User: The target is a histidine kinase from Alphaproteobacteria.

Target sequence: MGVAETITLTHSWPVYEASWRLPIIPQEHAGRAVLEALGVGLWSCRLADNALTWSQAVHDLFGIPVEEKLTRSLAASLYLPESRTAMEELRAYAIRHHRGFTLDAQLRRPDGDIRWMRLTAAPVLCEGRVVRLTGTKQDVTAEYEGEGTTSIRQTTGASRERDPAVRIPSTL

Starting minibinder: RRRLSPRYRYEYLMLLQEFLALVNEFLSASGLSPEQAREFARAAAGEFREFMREFRRNPGPGSFDFELFRNRIREIFENVLARQ

Computed backbone of the complex, before any changes:
Amino acid sequence: MGVAETITLTHSWPVYEASWRLPIIPQEHAGRAVLEALGVGLWSCRLADNALTWSQAVHDLFGIPVEEKLTRSLAASLYLPESRTAMEELRAYAIRHHRGFTLDAQLRRPDGDIRWMRLTAAPVLCEGRVVRLTGTKQDVTAEYEGEGTTSIRQTTGASRERDPAVRIPSTL
Amino acid sequence: RRRLSPRYRYEYLMLLQEFLALVNEFLSASGLSPEQAREFARAAAGEFREFMREFRRNPGPGSFDFELFRNRIREIFENVLARQ
């Protein structure tokens, strides 16, 4: 078998990443300023008790105030159903196989606003077991919306081609 | 409702990593004040968004001109450094 085993997930491609290929965790505080400017939040989940640690950008993305009690079940409840299913399957895969993943997932904030989130996750191991998942969560709604309204499709009359590679329902 | 392609998402993450490394390179070599560093970070992030917007419209090998991007980030850095 090569570097990575084949996965049977039906809703995500292609990422069979060891942790070294995926999460972009800044080495310095200056790099964190750039992530903040991009709206890229940092997150971690301790597997023993599902305790979440979120940077401010993740709280802003989910619409959950910092002072509100944060649980994994609350966070998961804000994923739209198709996205939640995909996220839970990839999460289980990552834990079982010691792999990272990415997913563009949809959230419904408590105020009803719908956002697209680019999620990355990488496992952290201790003595051969995954003890934590860590990664980034970024609001990428603009990539799905506003910039396309002035797209080259309008000037050429041609429809914009789109890759339907991820069609798997995700759950909230 | 339709997710952007896995290929694009992978390329985005790769380019983001390269971008962060580039920014750290400039910040590590500089005497920017905390305010200047924040200003540089905001402007650099804006430029990255612009290049990714063009990349998203025309994805493919070589469609992200990283040397041009590096020069734009260098210009931003120098402009921020030159201010009070």

Reply: All structures here are modelled, and the effects on binding are predicted from them rather than measured.

User: What does R9I/L27Y do? In the binder's first helix, R9 rests on target D104 and L27 on target A30.

Reply: Computed binding goes up, and this design becomes the incumbent. I9 touches target D104 and R118, while Y27 stays on A30. A nonpolar side chain may suit the hydrocarbon stem of R118, though either mutation could supply the gain.

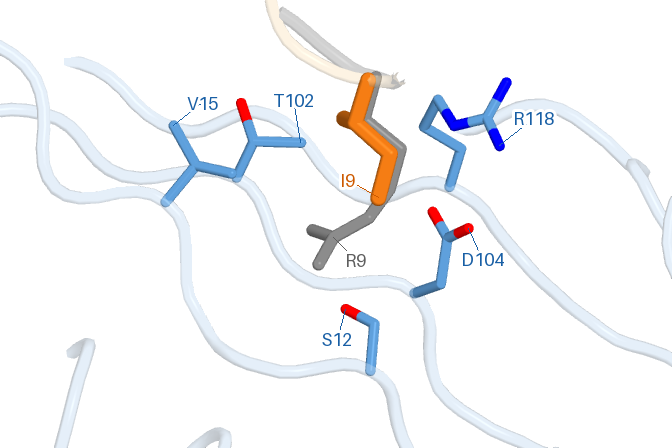
R9I near target D104 and R118, with the old side chain gray, the new one orange and target residues blue. The close-ups each come from a single predicted structure, whose polar contacts are dashed; the description keeps to bonds found in a majority of the models.

User: What about Y12I/M52E? Binder Y12 lies against target R118 and hydrogen-bonds to Q138; M52 has no steady partner.

Reply: Computed binding goes down. I12 only grazes R118 and cannot make the hydrogen bond, while E52 brings negative charge near target E143, which loses its salt bridge to binder R56. Both changes plausibly hurt.

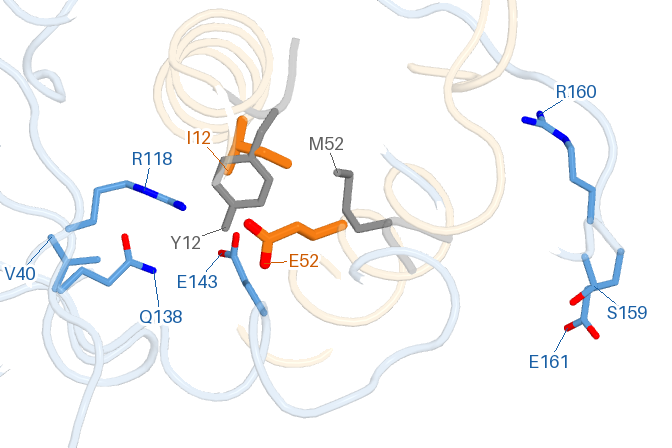
Y12I/M52E with target R118, Q138 and E143.

User: And N24P/E54D? Binder N24 brushes target E28, and E54 makes no lasting contact.

Reply: Predicted binding is about the same, so the incumbent stays. P24 still brushes E28 and D54 remains unengaged, although binder F48 leaves target L38. Proline usually strains a helix, but no clear cost appears here.

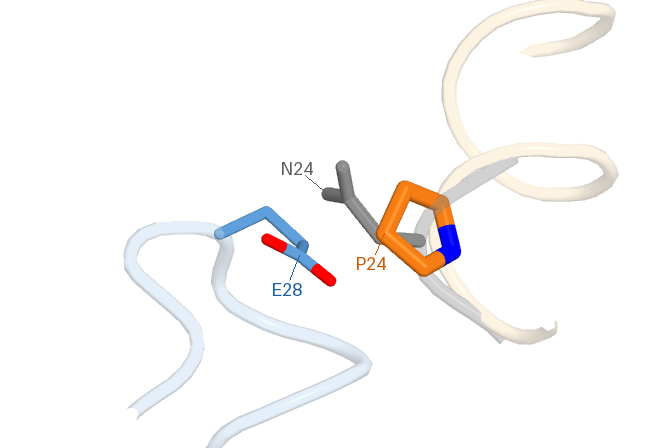
N24P beside target E28.

User: How does R1Q/L4I fare? In the binder's opening loop, R1 skims target Q106 and W116, and L4 sits on target Y144.

Reply: Computed binding hardly moves, and neither mutation is kept. Q1 settles on W116, and I4 meets target E143 and Y144. Isoleucine probably does much the same nonpolar job as leucine.

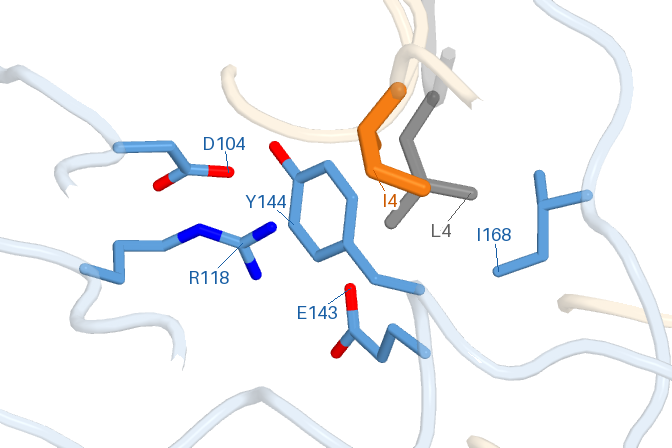
L4I beside target E143 and Y144.

User: What happens with L4A/F55L? Binder L4 contacts target Y144, while F55, in the second helix, has no regular target contact.

Reply: This is expected to be a much weaker binder. A4 scarcely reaches target R118 and Y144, and binder Y8 comes off target E143. Alanine may be too small to hold the loop there, though F55L could also disturb the binder's fold.

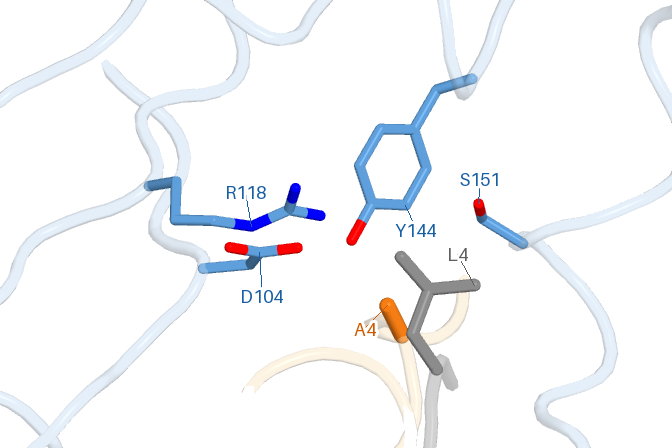
L4A with target R118 and Y144.

User: What about L20Y/F66D? Binder L20, in the first helix, nestles against target V34 and L35; F66, in the third, has no steady target partner.

Reply: Computed binding goes down. Y20 touches target G31 and L35 but misses V34. The ring may fit this nonpolar patch poorly, or the charged D66 may unsettle the binder itself.

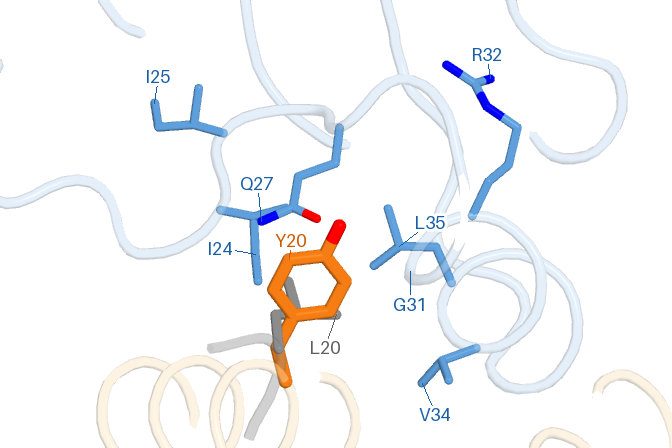
L20Y among target G31, V34 and L35.

User: And E50M/R53Y, in the binder's second helix? E50 has no stable contact, and R53 only grazes target E147.

Reply: Predicted binding stays level, and the incumbent remains. Neither new side chain engages the target, which probably explains the indifference.

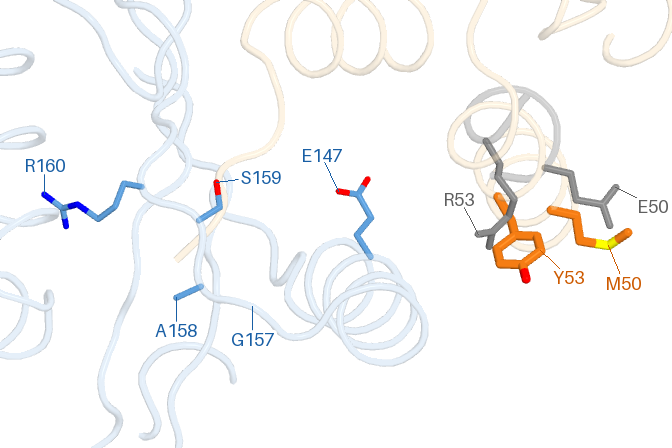
E50M/R53Y with target E147 and R160.

User: What does L20M/F51L do? Binder L20 lies on target V34 and L35, while F51, in the second helix, lacks a consistent target contact.

Reply: It is expected to be a weaker binder. M20 keeps both partners and adds target G31, and L51 stays unengaged. Binder Y12 packs less against target Q138, but that also happened without cost in the previous trial, so the contacts leave this decline unexplained.

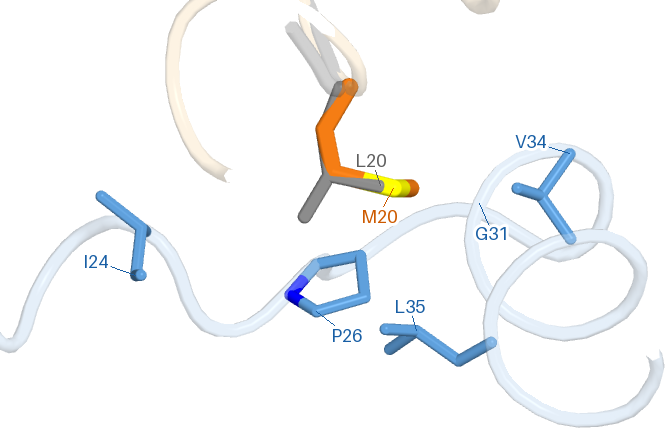
L20M among target G31, V34 and L35.

User: How about L4P/A37L? Binder L4 rests on target Y144, and binder A37, in the second helix, just reaches target H29.

Reply: Computed binding goes up, so both mutations join R9I/L27Y in the incumbent. P4 lies against target E143 and Y144, L37 covers target H29, A30 and A33, and binder R56 gains a hydrogen bond to the backbone of E143. Proline may steady the loop while leucine fills space that alanine left open; their shares cannot be separated.

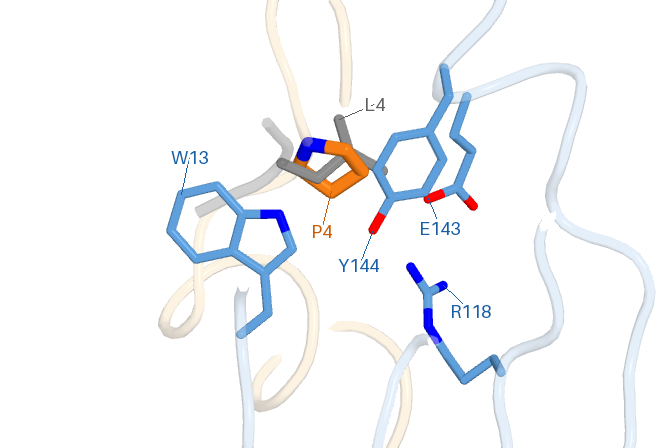
L4P beside target E143 and Y144.

User: What happens with I9E/L37M? Binder I9 leans on target R118, and L37 on target H29, A30 and A33.

Reply: Computed binding goes down sharply. M37 keeps the same partners, but E9 leaves R118 and merely skims target T102 and T120. Binder Q17 and R56 lose hydrogen bonds to the target backbone. Lost nonpolar packing at position 9 seems the likelier cause, even though glutamate's charge complements arginine.

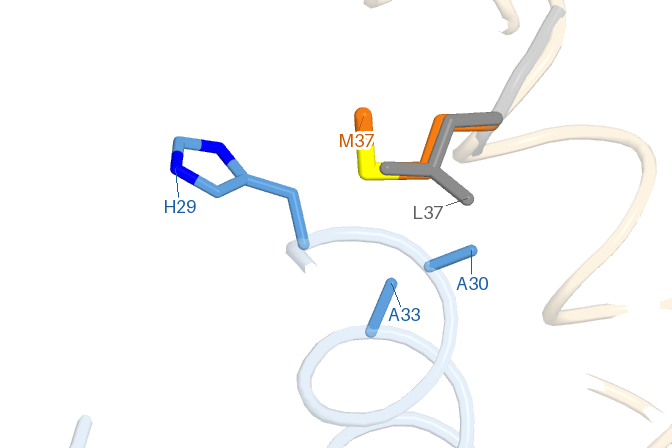
L37M with target H29, A30 and A33.

User: And P6Q/L20Y? Binder P6, early in the first helix, has no steady partner in the incumbent; L20 touches target V34 and L35.

Reply: The design is expected to be a weaker binder. Q6 reaches target W13, and Y20 retains V34 and L35, so the contacts show no obvious loss. A second decline with L20Y suggests that tyrosine fits poorly, although neither trial isolates it.

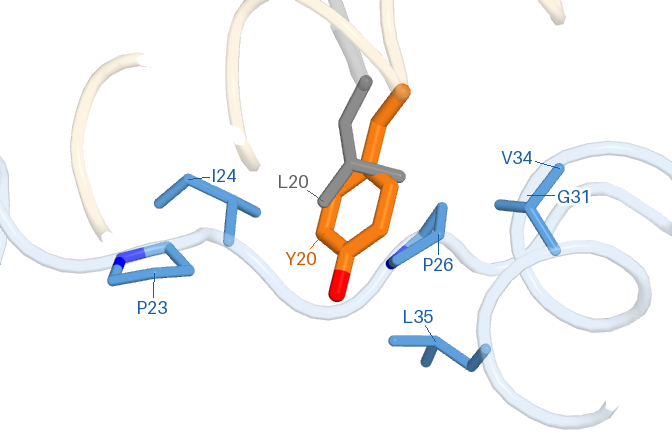
L20Y near target I24, V34 and L35.

User: What about L13V/L20V? Along the binder's first helix, L13 meets target P23, T102 and T120, and L20 meets target V34 and L35.

Reply: Computed binding is essentially unchanged, and the incumbent stands. V13 keeps the threonines and V20 keeps L35, while binder P4, P6 and I9 pick up target T10. Those additions may offset what the smaller side chains give up.

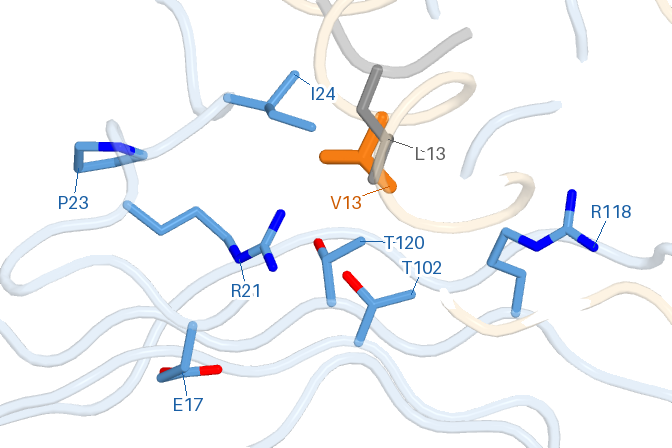
L13V with target P23, T102 and T120.

User: How does V23M/A41I fare? Binder V23 touches target A30 and V34 from the first helix, and A41 touches target A33 and V34 from the second.

Reply: Predicted binding is similar, so neither is carried forward. M23 holds only V34, and I41 keeps both partners. Binder Y27 gains a hydrogen bond to the target backbone, but Q17 loses one and L37 slips off target H29 and A33. The added bulk seems simply to trade contacts.

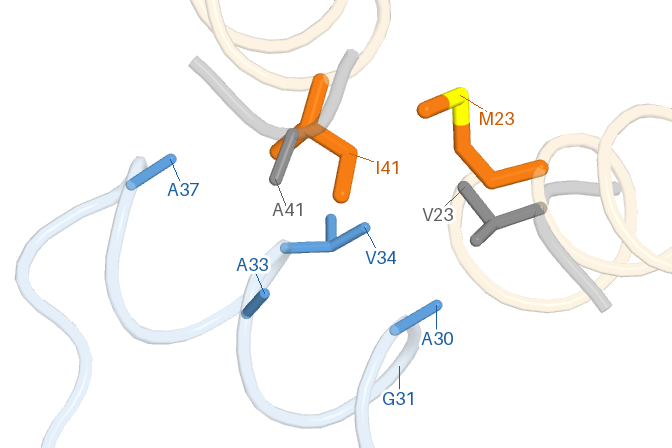
V23M/A41I with target A30, A33 and V34.

User: What does P4E/L37F do? Binder P4 sits against target E143 and Y144, and L37 against target H29, A30 and A33.

Reply: A far weaker binder is expected. E4 has no stable contact, F37 loses H29, and binder Q17 and R56 give up their hydrogen bonds to the target backbone. Glutamate may be repelled by E143, and the bulky ring could add to the damage.

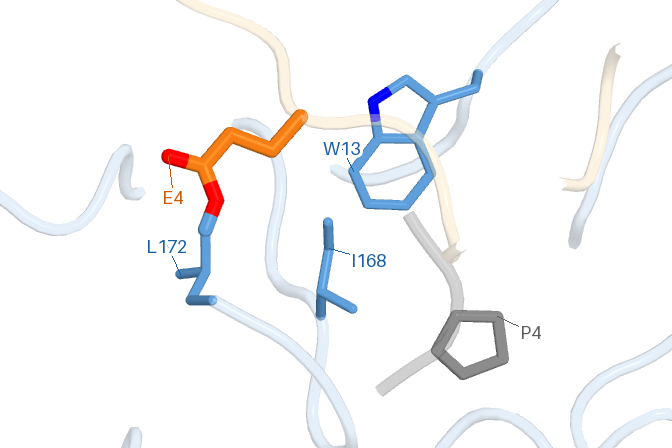
P4E with target W13, I168 and L172.

User: And R3K/Y27A? Binder R3 lies on target Y144 and forms a salt bridge with E147; Y27 rests on target A30.

Reply: Computed binding holds steady, leaving the incumbent in place. K3 loses the salt bridge but keeps Y144, touches target H11 and hydrogen-bonds to the backbone of target T10. A27 hardly reaches A30, so the ring appears dispensable, unless the lysine compensates.

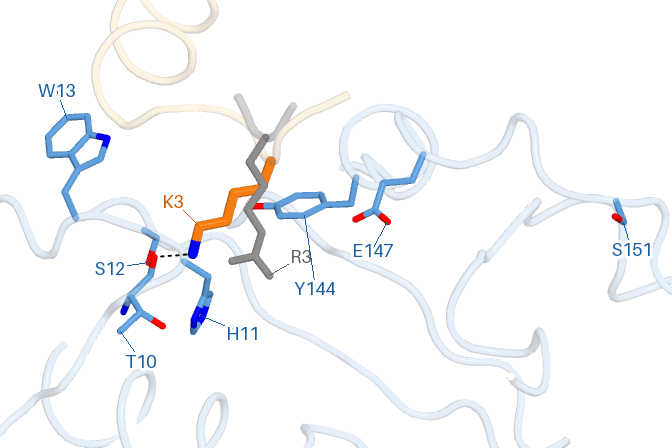
R3K with target T10, H11, Y144 and E147.

User: What about P4S/F19Y? Binder P4 contacts target E143 and Y144, and F19, in the first helix, contacts target V34 and L38.

Reply: Computed binding goes down a long way. Y19 keeps its partners, but S4 disengages and binder R56 loses its hydrogen bond to E143. This again points to lost packing at position 4, although a hydroxyl on the nonpolar patch could also cost something.

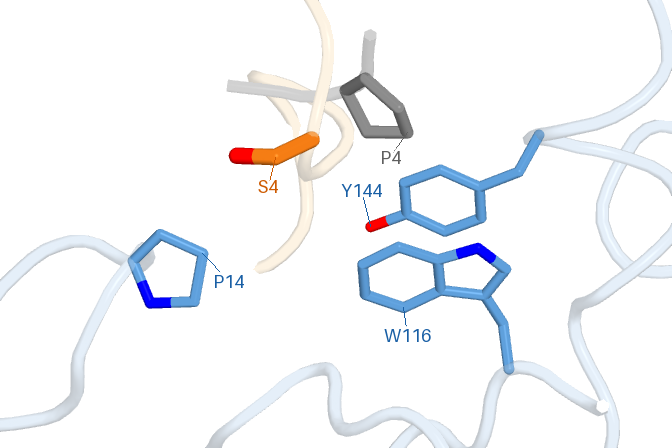
P4S with target W116 and Y144.

User: What happens with P6K/Q17K? Binder P6 has no regular contact; Q17, in the same helix, touches target P23 and hydrogen-bonds to the backbone of target L22.

Reply: Predicted binding changes little, and the incumbent is retained. K6 meets target W13 and V15, while K17 lies along target P23 and I24 and bonds to the backbone of W20. One hydrogen bond apparently substitutes for another.

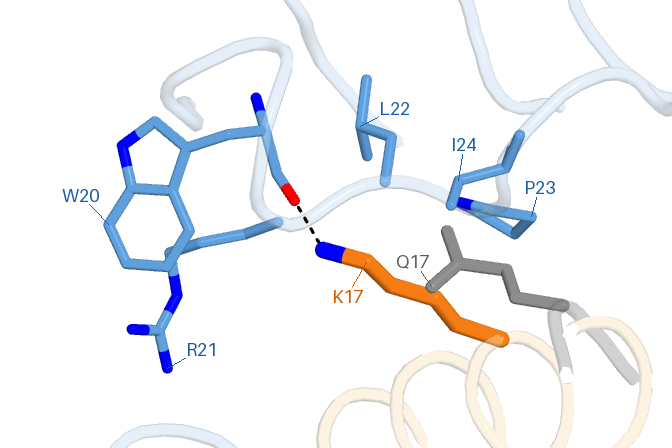
Q17K beside target W20, L22, P23 and I24.

User: Which design comes out best, and what does this target want from a binder?

Reply: The best carries L4P/R9I/L27Y/A37L and is expected to be a stronger binder than the starting design.

Final sequence: RRRPSPRYIYEYLMLLQEFLALVNEFYSASGLSPEQLREFARAAAGEFREFMREFRRNPGPGSFDFELFRNRIREIFENVLARQ

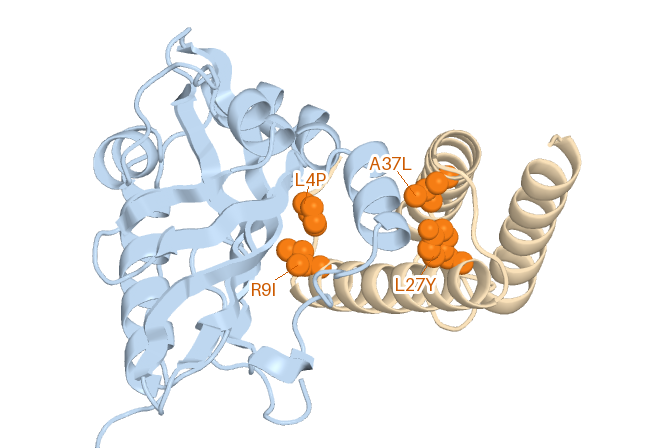
The final complex, with the target pale blue, the binder pale orange and the L4P/R9I/L27Y/A37L side chains as orange spheres.

The predictions favor a nonpolar face, made of binder F19, L20, V23, L37, A41, A45 and F48, over the target helix from H29 to L38. Against the target's strands, they favor nonpolar I9 on R118, an aliphatic residue at binder position 13 on T102 and T120, and Y12 hydrogen-bonding to Q138. Proline, leucine or isoleucine suits binder position 4 against target Y144, while binder Q17, R49 and R56 supply hydrogen bonds to the target backbone.

The predictions disfavor designs with alanine, serine or glutamate at binder position 4, glutamate at 9 or 52, isoleucine at 12, and tyrosine or methionine at 20. Because every trial pairs two mutations, each single-position preference remains an inference.